Reshaping a nanobody against an Amycolatopsis carrier domain

The starting design is a nanobody modelled against a carrier domain-containing protein from Amycolatopsis, with its three CDR loops lying across the target's helices and an adjoining loop. Every structure and outcome here is computed; nothing has been measured.

Target sequence: MFRRRTKSVDGPVTEEYLRDWLTDQLAARLDLPVPEIDPDKDFESYGMDSRAGMQISGKLEKLLERRLSPAILYEHHSINELVDHLMNGGDDNG

Starting nanobody: DVQLVESGGGLVQPGGSLRLSCAASGDISSVLAMGWYRQAPGKQRELVATIRISGVANYADSVKGRFTISRDNAKNTVYLQMNSLRPEDTAVYYCNAAVIMAGLYLKNYWGQGTLVTVSS

The predicted pose of the binder on its target:
């Protein structure tokens, strides 16, 4: 028997949800409307200061339950680059 | 954990309005979205509306144009303004919070529900 699932079902977070979460975090820290957040735009281009970067990276470390490189927002410059790295390991040739 | 306290349900005539409120407390720092679901007798729980912490809202087709979800970020409270109510809207309405937990796991929290009855 097939049951139609709602989007709010417990389970692994998708890339789409992580992009939404990062978008909302960036909008909140920068006090910008969500449409002004472009997931391909560099974090530096928003004028993001180190305080906002530390707040976002700190929350990411809690979500991932692991330490992140202190350079992670410098190495992965946009929301899409960061999500791709965190979910797909594209930059992690270890 | 997250606690959700709903209020605002009641009995209303067709064409009437109600406003539901849901206050969130506890460990709310990683909330992705809050919203409202409803369950009518003999039916499965269905999505009514969601709102992300940024204010981006989404609605079920059956309520578009009649219901409005909004968020007061300072109070961590979401509201559902229900206008032009119909007998088909009769259900228990549940507040929901979707939280991204450690390990990138989505966890849903639910309130106890508030009954909305639309009847002449």

Numbering runs sequentially along each chain rather than following an antibody scheme. In CDR1, L32 rests against target Y17, D20 and W21. In CDR2, R52 forms salt bridges with target D20 and D24. CDR3 stretches from target L63 and E65 to the S8–V13 loop. Each step makes swaps in the parent sequence, the best design so far, and is compared with it.

Do S30G and A102P make this nanobody a better binder?

Prediction: No, it is about the same, and the parent stays. In CDR1, S30 only grazes target L63, so glycine gives up little. In CDR3, proline touches target E65 just as alanine does.

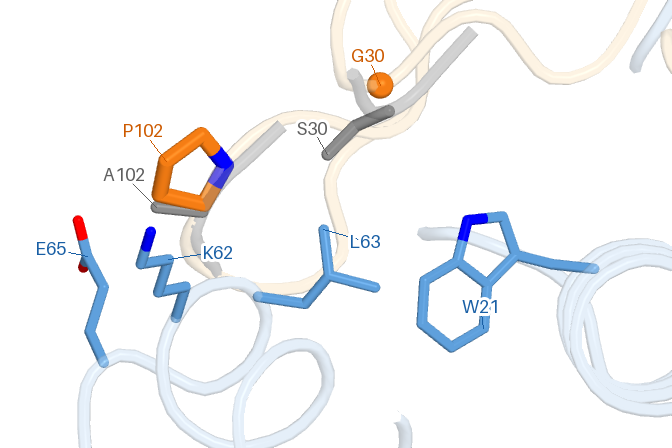
A102P and S30G near target W21, K62, L63 and E65, with old side chains gray, new ones orange and target residues blue. Here and below, any dashes link polar atoms that lie close in one sampled model; the description keeps to bonds found in a majority of the models.

Would a variant with S54K, A98G and I100Y bind better or worse than the parent?

Prediction: Far worse, and it is dropped. No reliable pose emerges. In the parent, S54 hydrogen-bonds to target D24, A98 brushes target S8, and I100 nestles against target V13, W21 and L63. Tyrosine may be too large for that hydrophobic spot.

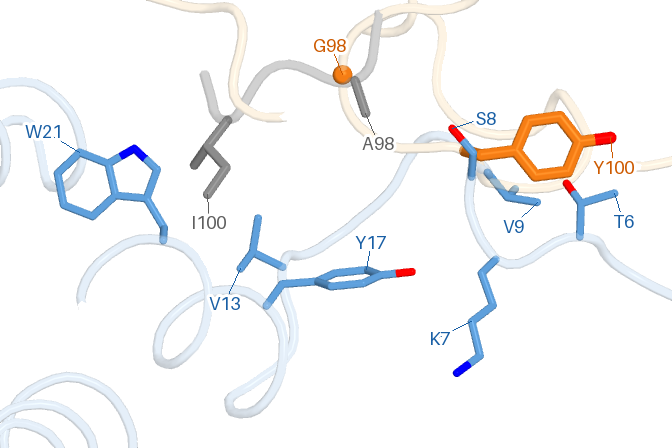
I100Y and A98G, laid onto the parent's pose, near target S8, V13, Y17 and W21.

Would S30T and L106T raise or lower binding?

Prediction: Lower it, so the parent stays. T106 keeps the CDR3 backbone hydrogen bond to target G11 but loses leucine's contact with target Y17, probably because it is shorter and more polar. T30 makes no lasting contact.

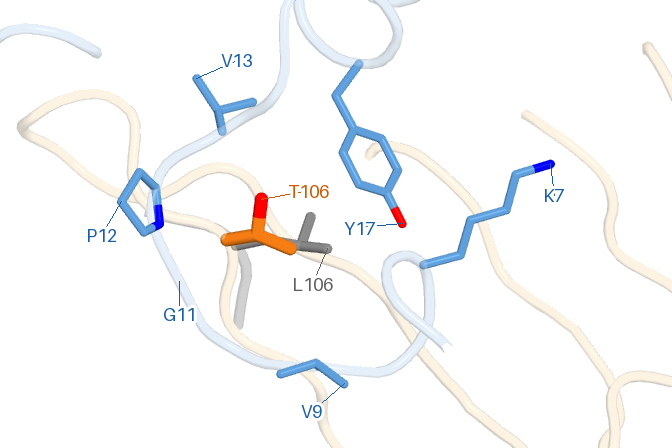
L106T near target G11, V13 and Y17.

Do L32F and N58E strengthen or weaken the complex?

Prediction: They strengthen it, and both enter the parent sequence. F32 meets the same target Y17, D20 and W21 as leucine, with a broader face that may suit those two rings. In CDR2, E58 gains a salt bridge to target R5 where asparagine had no steady partner. Either could be responsible, and the gain survives I53 losing touch with target D24.

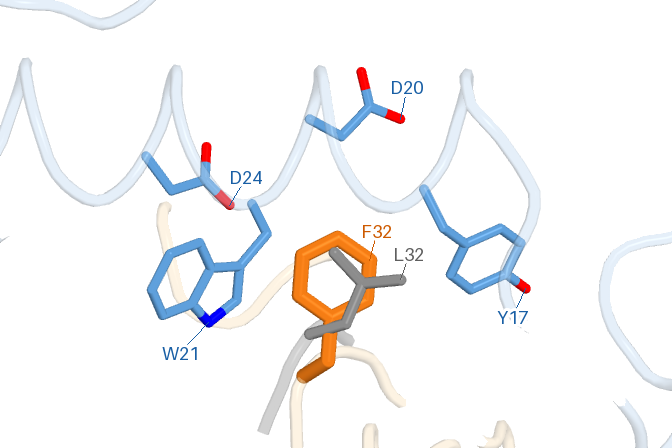
L32F beside target Y17, D20, W21 and D24.

What happens to binding with F32Y, M101E and A102P?

Prediction: It likely goes down, and the parent stays. Y32 gains a hydrogen bond to target D20 but loses target W21. E101, like methionine, only skims target L63, though it brings negative charge toward an acidic surface. P102 keeps the contact with target E65.

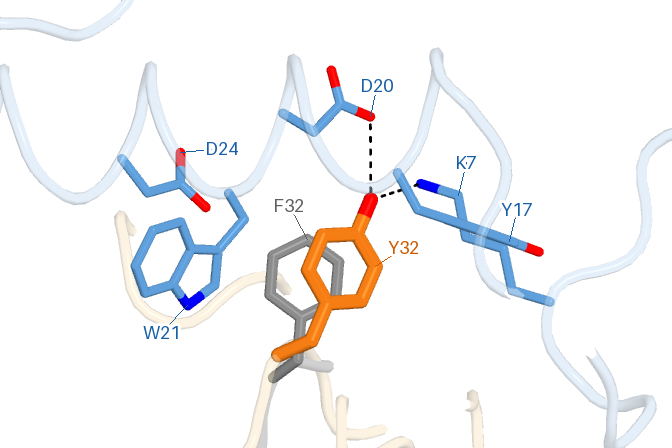
F32Y beside target Y17, D20 and W21.

Is binding preserved, improved or reduced following R52E and E58Q?

Prediction: Greatly reduced, with no dependable placement, so neither is kept. R52E puts a negative charge where arginine paired with target D20 and D24, which probably turns attraction into repulsion. E58Q also removes the charge that paired with target R5.

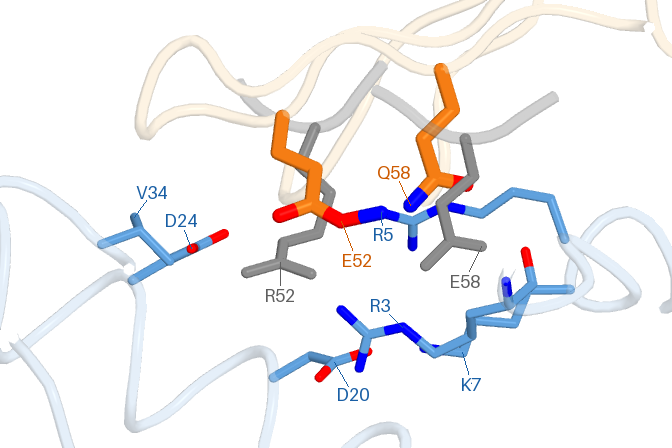
R52E and E58Q near target R5, D20 and D24.

Do E58Q, Y105N and K107M make a better binder?

Prediction: No, a much worse one, and the parent stays. The salt bridges from E58 to target R5 and from K107 to target D10 both vanish, and N105 touches target G11 but no longer D10. The nanobody shifts, and new contacts, including a salt bridge from its D1 to target K7, evidently fail to compensate.

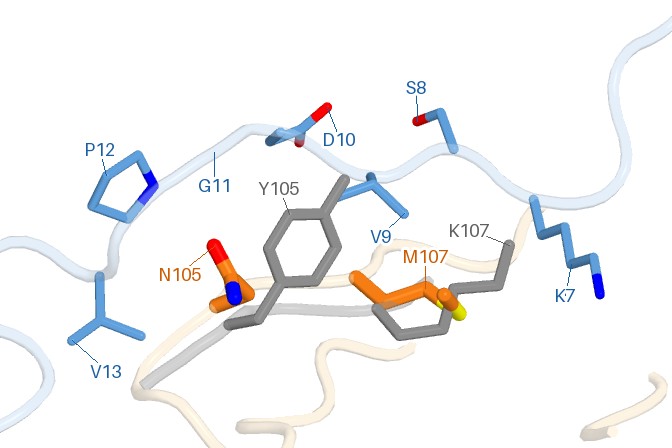
Y105N and K107M near target K7, D10 and G11.

Would a variant with I100L, L104R and N108Y bind better or worse?

Prediction: Far worse; it cannot be placed with confidence and is discarded. Parent L104 sits among target V13, L18, L63 and L64, an oily setting that probably rejects arginine's charge. The other swaps alter I100, next to the same patch, and N108, which hydrogen-bonds to target D10.

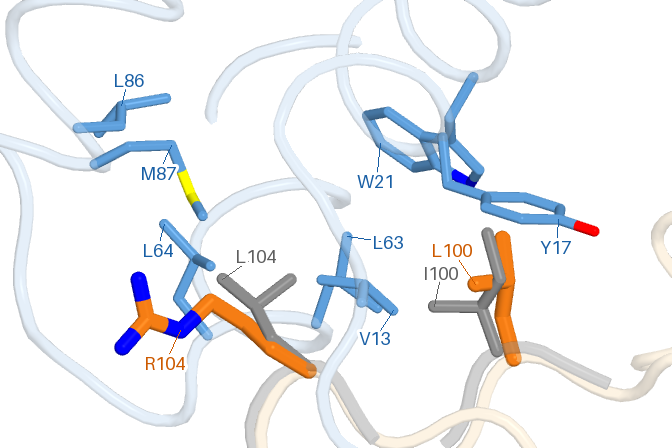
L104R and I100L near target V13, W21, L63 and L64.

Would S54P, L106R and N108S raise or lower binding?

Prediction: Lower it sharply, leaving the pose uncertain and the parent unchanged. Proline cannot donate S54's hydrogen bond to target D24, arginine puts a charge where L106 leans on target Y17, and serine may be too short for N108's contacts with target S8 and D10. Any of these could matter.

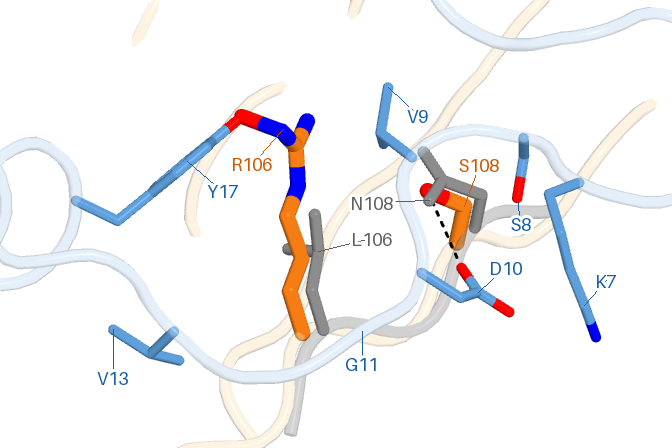
L106R and N108S near target S8, D10, G11 and Y17.

Do F32Y, A33S and A102P strengthen or weaken the complex?

Prediction: Neither, and the parent stays. Y32 again trades target W21 for a hydrogen bond to target D20, while P102 stays against target E65. S33 has no steady contact, though nanobody Y37 gains a hydrogen bond to the backbone of target S8. This hints that M101E caused the earlier drop alongside F32Y and A102P, unless A33S is compensating here.

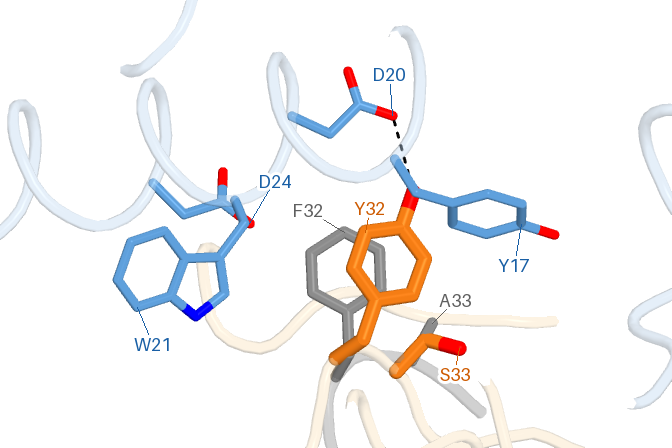
F32Y and A33S near target Y17, D20 and W21.

What happens to binding with F32E, A102V and N108T?

Prediction: It likely falls steeply, and none is kept. E32 loses target Y17 and D20 and sits close to the like charge of target D24, the most plausible cause. V102 still meets target E65, and T108 keeps the hydrogen bonds to target D10 but loses target S8.

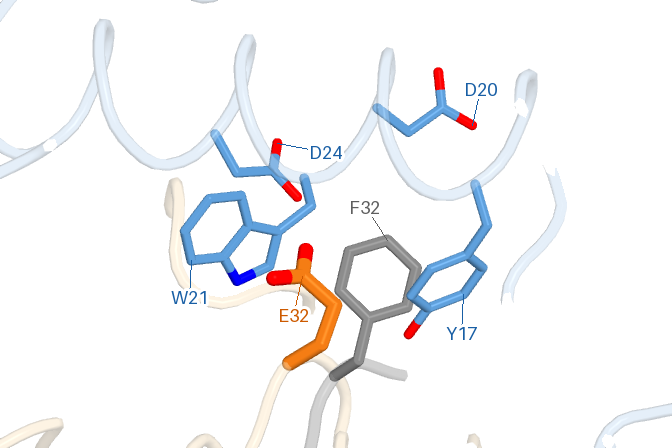
F32E beside target Y17, D20, W21 and D24.

Is binding preserved, improved or reduced following A98L, M101Y and A102P?

Prediction: Improved, and all three join the parent sequence. At the start of CDR3, L98 reaches target Y17, where alanine had no steady contact. Y101 still only grazes target L63, and P102 still touches target E65. The added hydrophobic contact is the likeliest explanation, though no variant isolates it.

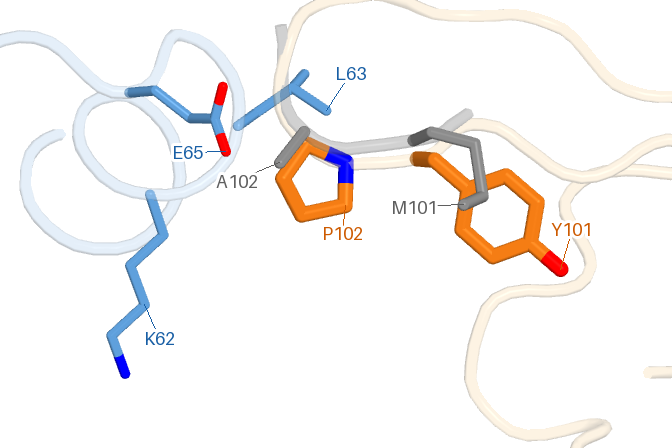
A102P and M101Y near target K62, L63 and E65.

Do E58Y and P102A make a better binder?

Prediction: No, a much worse one, so the parent stays. The pose shifts, A102 loses touch with target E65, and Y58 finds no partner, though E58 by now only brushes target R3. Proline may be bracing the revised CDR3, but earlier parents managed with alanine, and the contacts do not fully explain the drop.

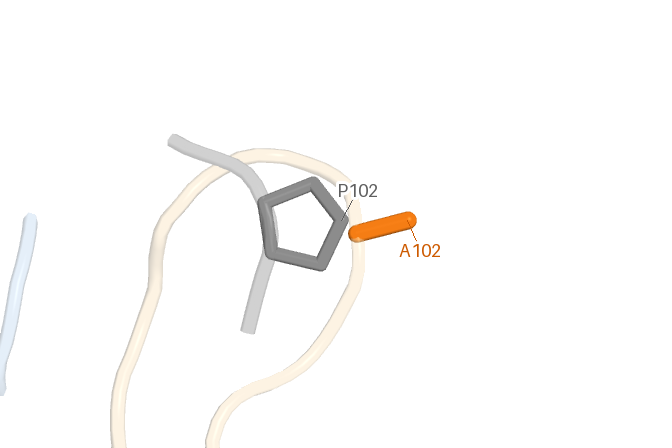
P102A, with the old binder laid onto the new pose and no target residue close enough to draw.

Would a variant with R52Y, I100V and L104F bind better or worse?

Prediction: Far worse, with no trustworthy pose, and it is set aside. Tyrosine cannot form R52's salt bridges to target D20 and D24. Meanwhile the smaller V100 and bulkier F104 may fit poorly around target V13, L63 and L64.

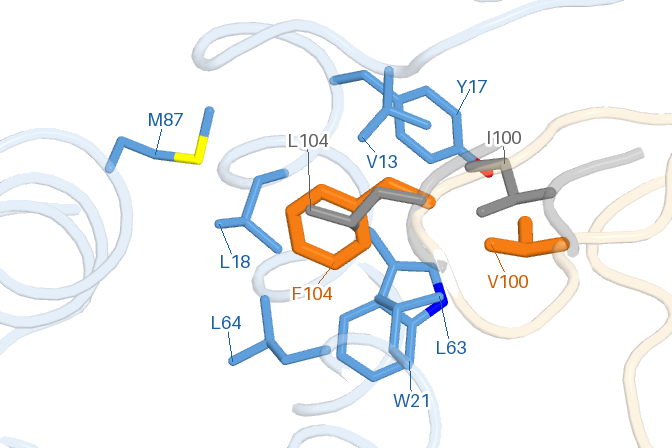
L104F and I100V near target V13, W21, L63 and L64.

Would F32L, P102Y and L106I raise or lower binding?

Prediction: Lower it greatly; no clear binding mode remains, and the parent stays. L32 served in the starting design, so it seems unlikely to explain this alone. Tyrosine adds bulk near target E65, and isoleucine's early branch may disturb L106's fit against target K7 and Y17.

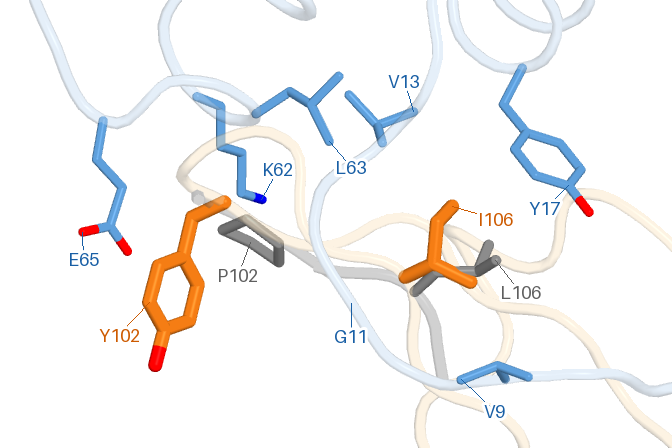
L106I and P102Y near target G11, Y17, L63 and E65.

Do T50R, S54H and P102W strengthen or weaken the complex?

Prediction: They weaken it severely, and the variant, lacking a settled pose, is dropped. All three add bulk: at T50 in CDR2, which has no steady contact, at S54 beside target D24, and at P102 beside target E65. Crowding is a plausible cause.

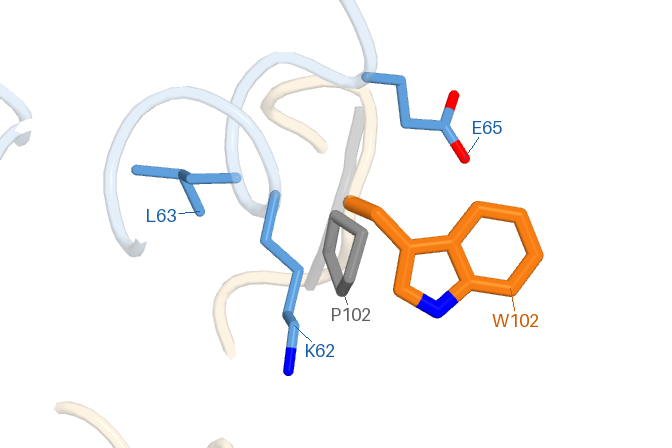
P102W near target K62, L63 and E65.

What happens to binding with P102L, K107N and N108Q?

Prediction: It likely plunges, with the placement unresolved, so the parent stays. Asparagine removes the charge K107 offers target D10, and the longer glutamine may misalign N108's hydrogen bonds to target S8 and D10. Leucine also replaces the rigid proline beside target E65.

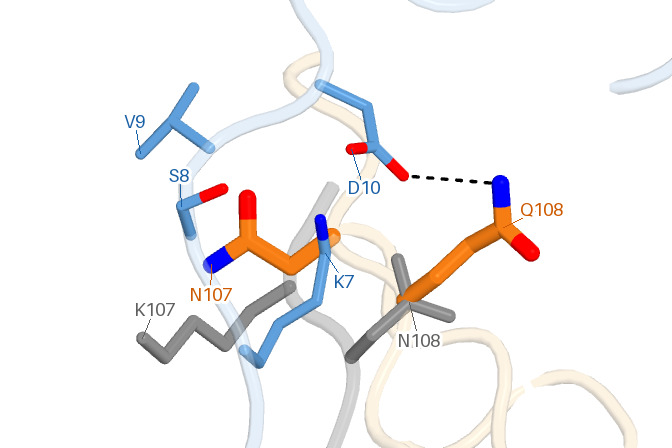
N108Q and K107N near target K7, S8, V9 and D10.

Is binding preserved, improved or reduced following S54R, L98D and I100L?

Prediction: Greatly reduced, and none is kept. R54 gives up serine's hydrogen bond to target D24 but reaches target A27, A28 and the backbone of target L32. D98 abandons target Y17 for a salt bridge to target R5 and a hydrogen bond to target S8. L100 trades target V13 for W21. The new polar contacts may not repay the lost hydrophobic ones.

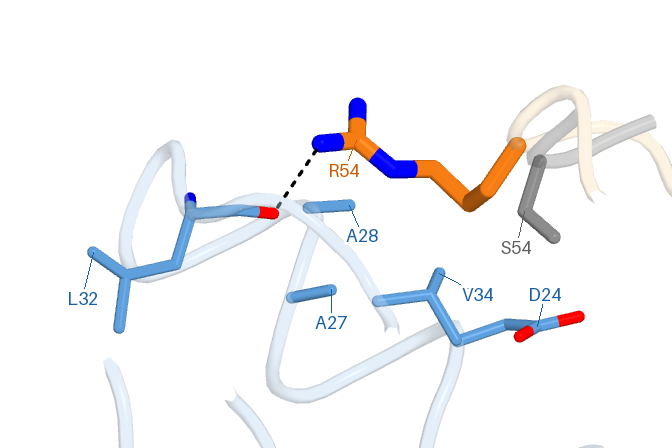
S54R near target D24, A27, A28 and L32.

Do T50S, S54A and V99L make a better binder?

Prediction: Yes, they do, and all three are kept. A54 still touches target D24 without serine's hydrogen bond, so that bond appears dispensable. Neither S50 nor L99 holds a steady target contact, and I100 loses target V13. The contacts do not explain the gain.

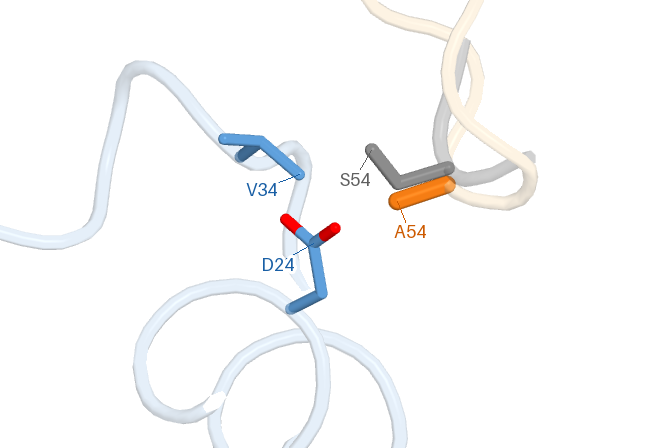
S54A near target D24 and V34.

The best design overall carries L32F, T50S, S54A, N58E, A98L, V99L, M101Y and A102P. It is predicted to bind far better than the start, through a confidently modelled interface.

Final nanobody: DVQLVESGGGLVQPGGSLRLSCAASGDISSVFAMGWYRQAPGKQRELVASIRIAGVAEYADSVKGRFTISRDNAKNTVYLQMNSLRPEDTAVYYCNALLIYPGLYLKNYWGQGTLVTVSS

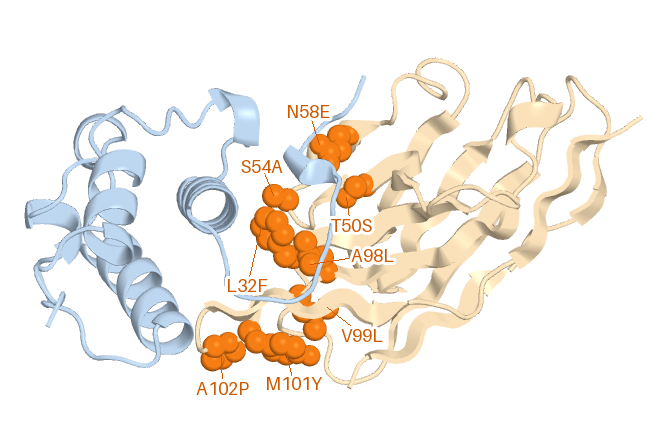
The final complex, target pale blue and nanobody pale orange, with side chains that differ from the start as orange spheres.

What does this target want from a binder? Since swaps came in groups, each preference is an inference. The predictions favor hydrophobic cover for target Y17 and W21, supplied by aromatic F32 together with L98 and L106, and aliphatic I100 and L104 on the patch around target V13, L63 and L64. They favor positive R52 facing target D20 and D24, and K107 and N108 holding target D10, while the CDR3 backbone hydrogen-bonds to target G11, V13 and L63. Binder position 54 does best when small, as alanine or serine, and proline suits position 102 in the final loop.

The predictions argue against acidic side chains at binder positions 32 and 52, charges in place of the leucines at 98, 104 and 106, bulk at 54 and 102, and giving up the salt bridges at 52 and 107.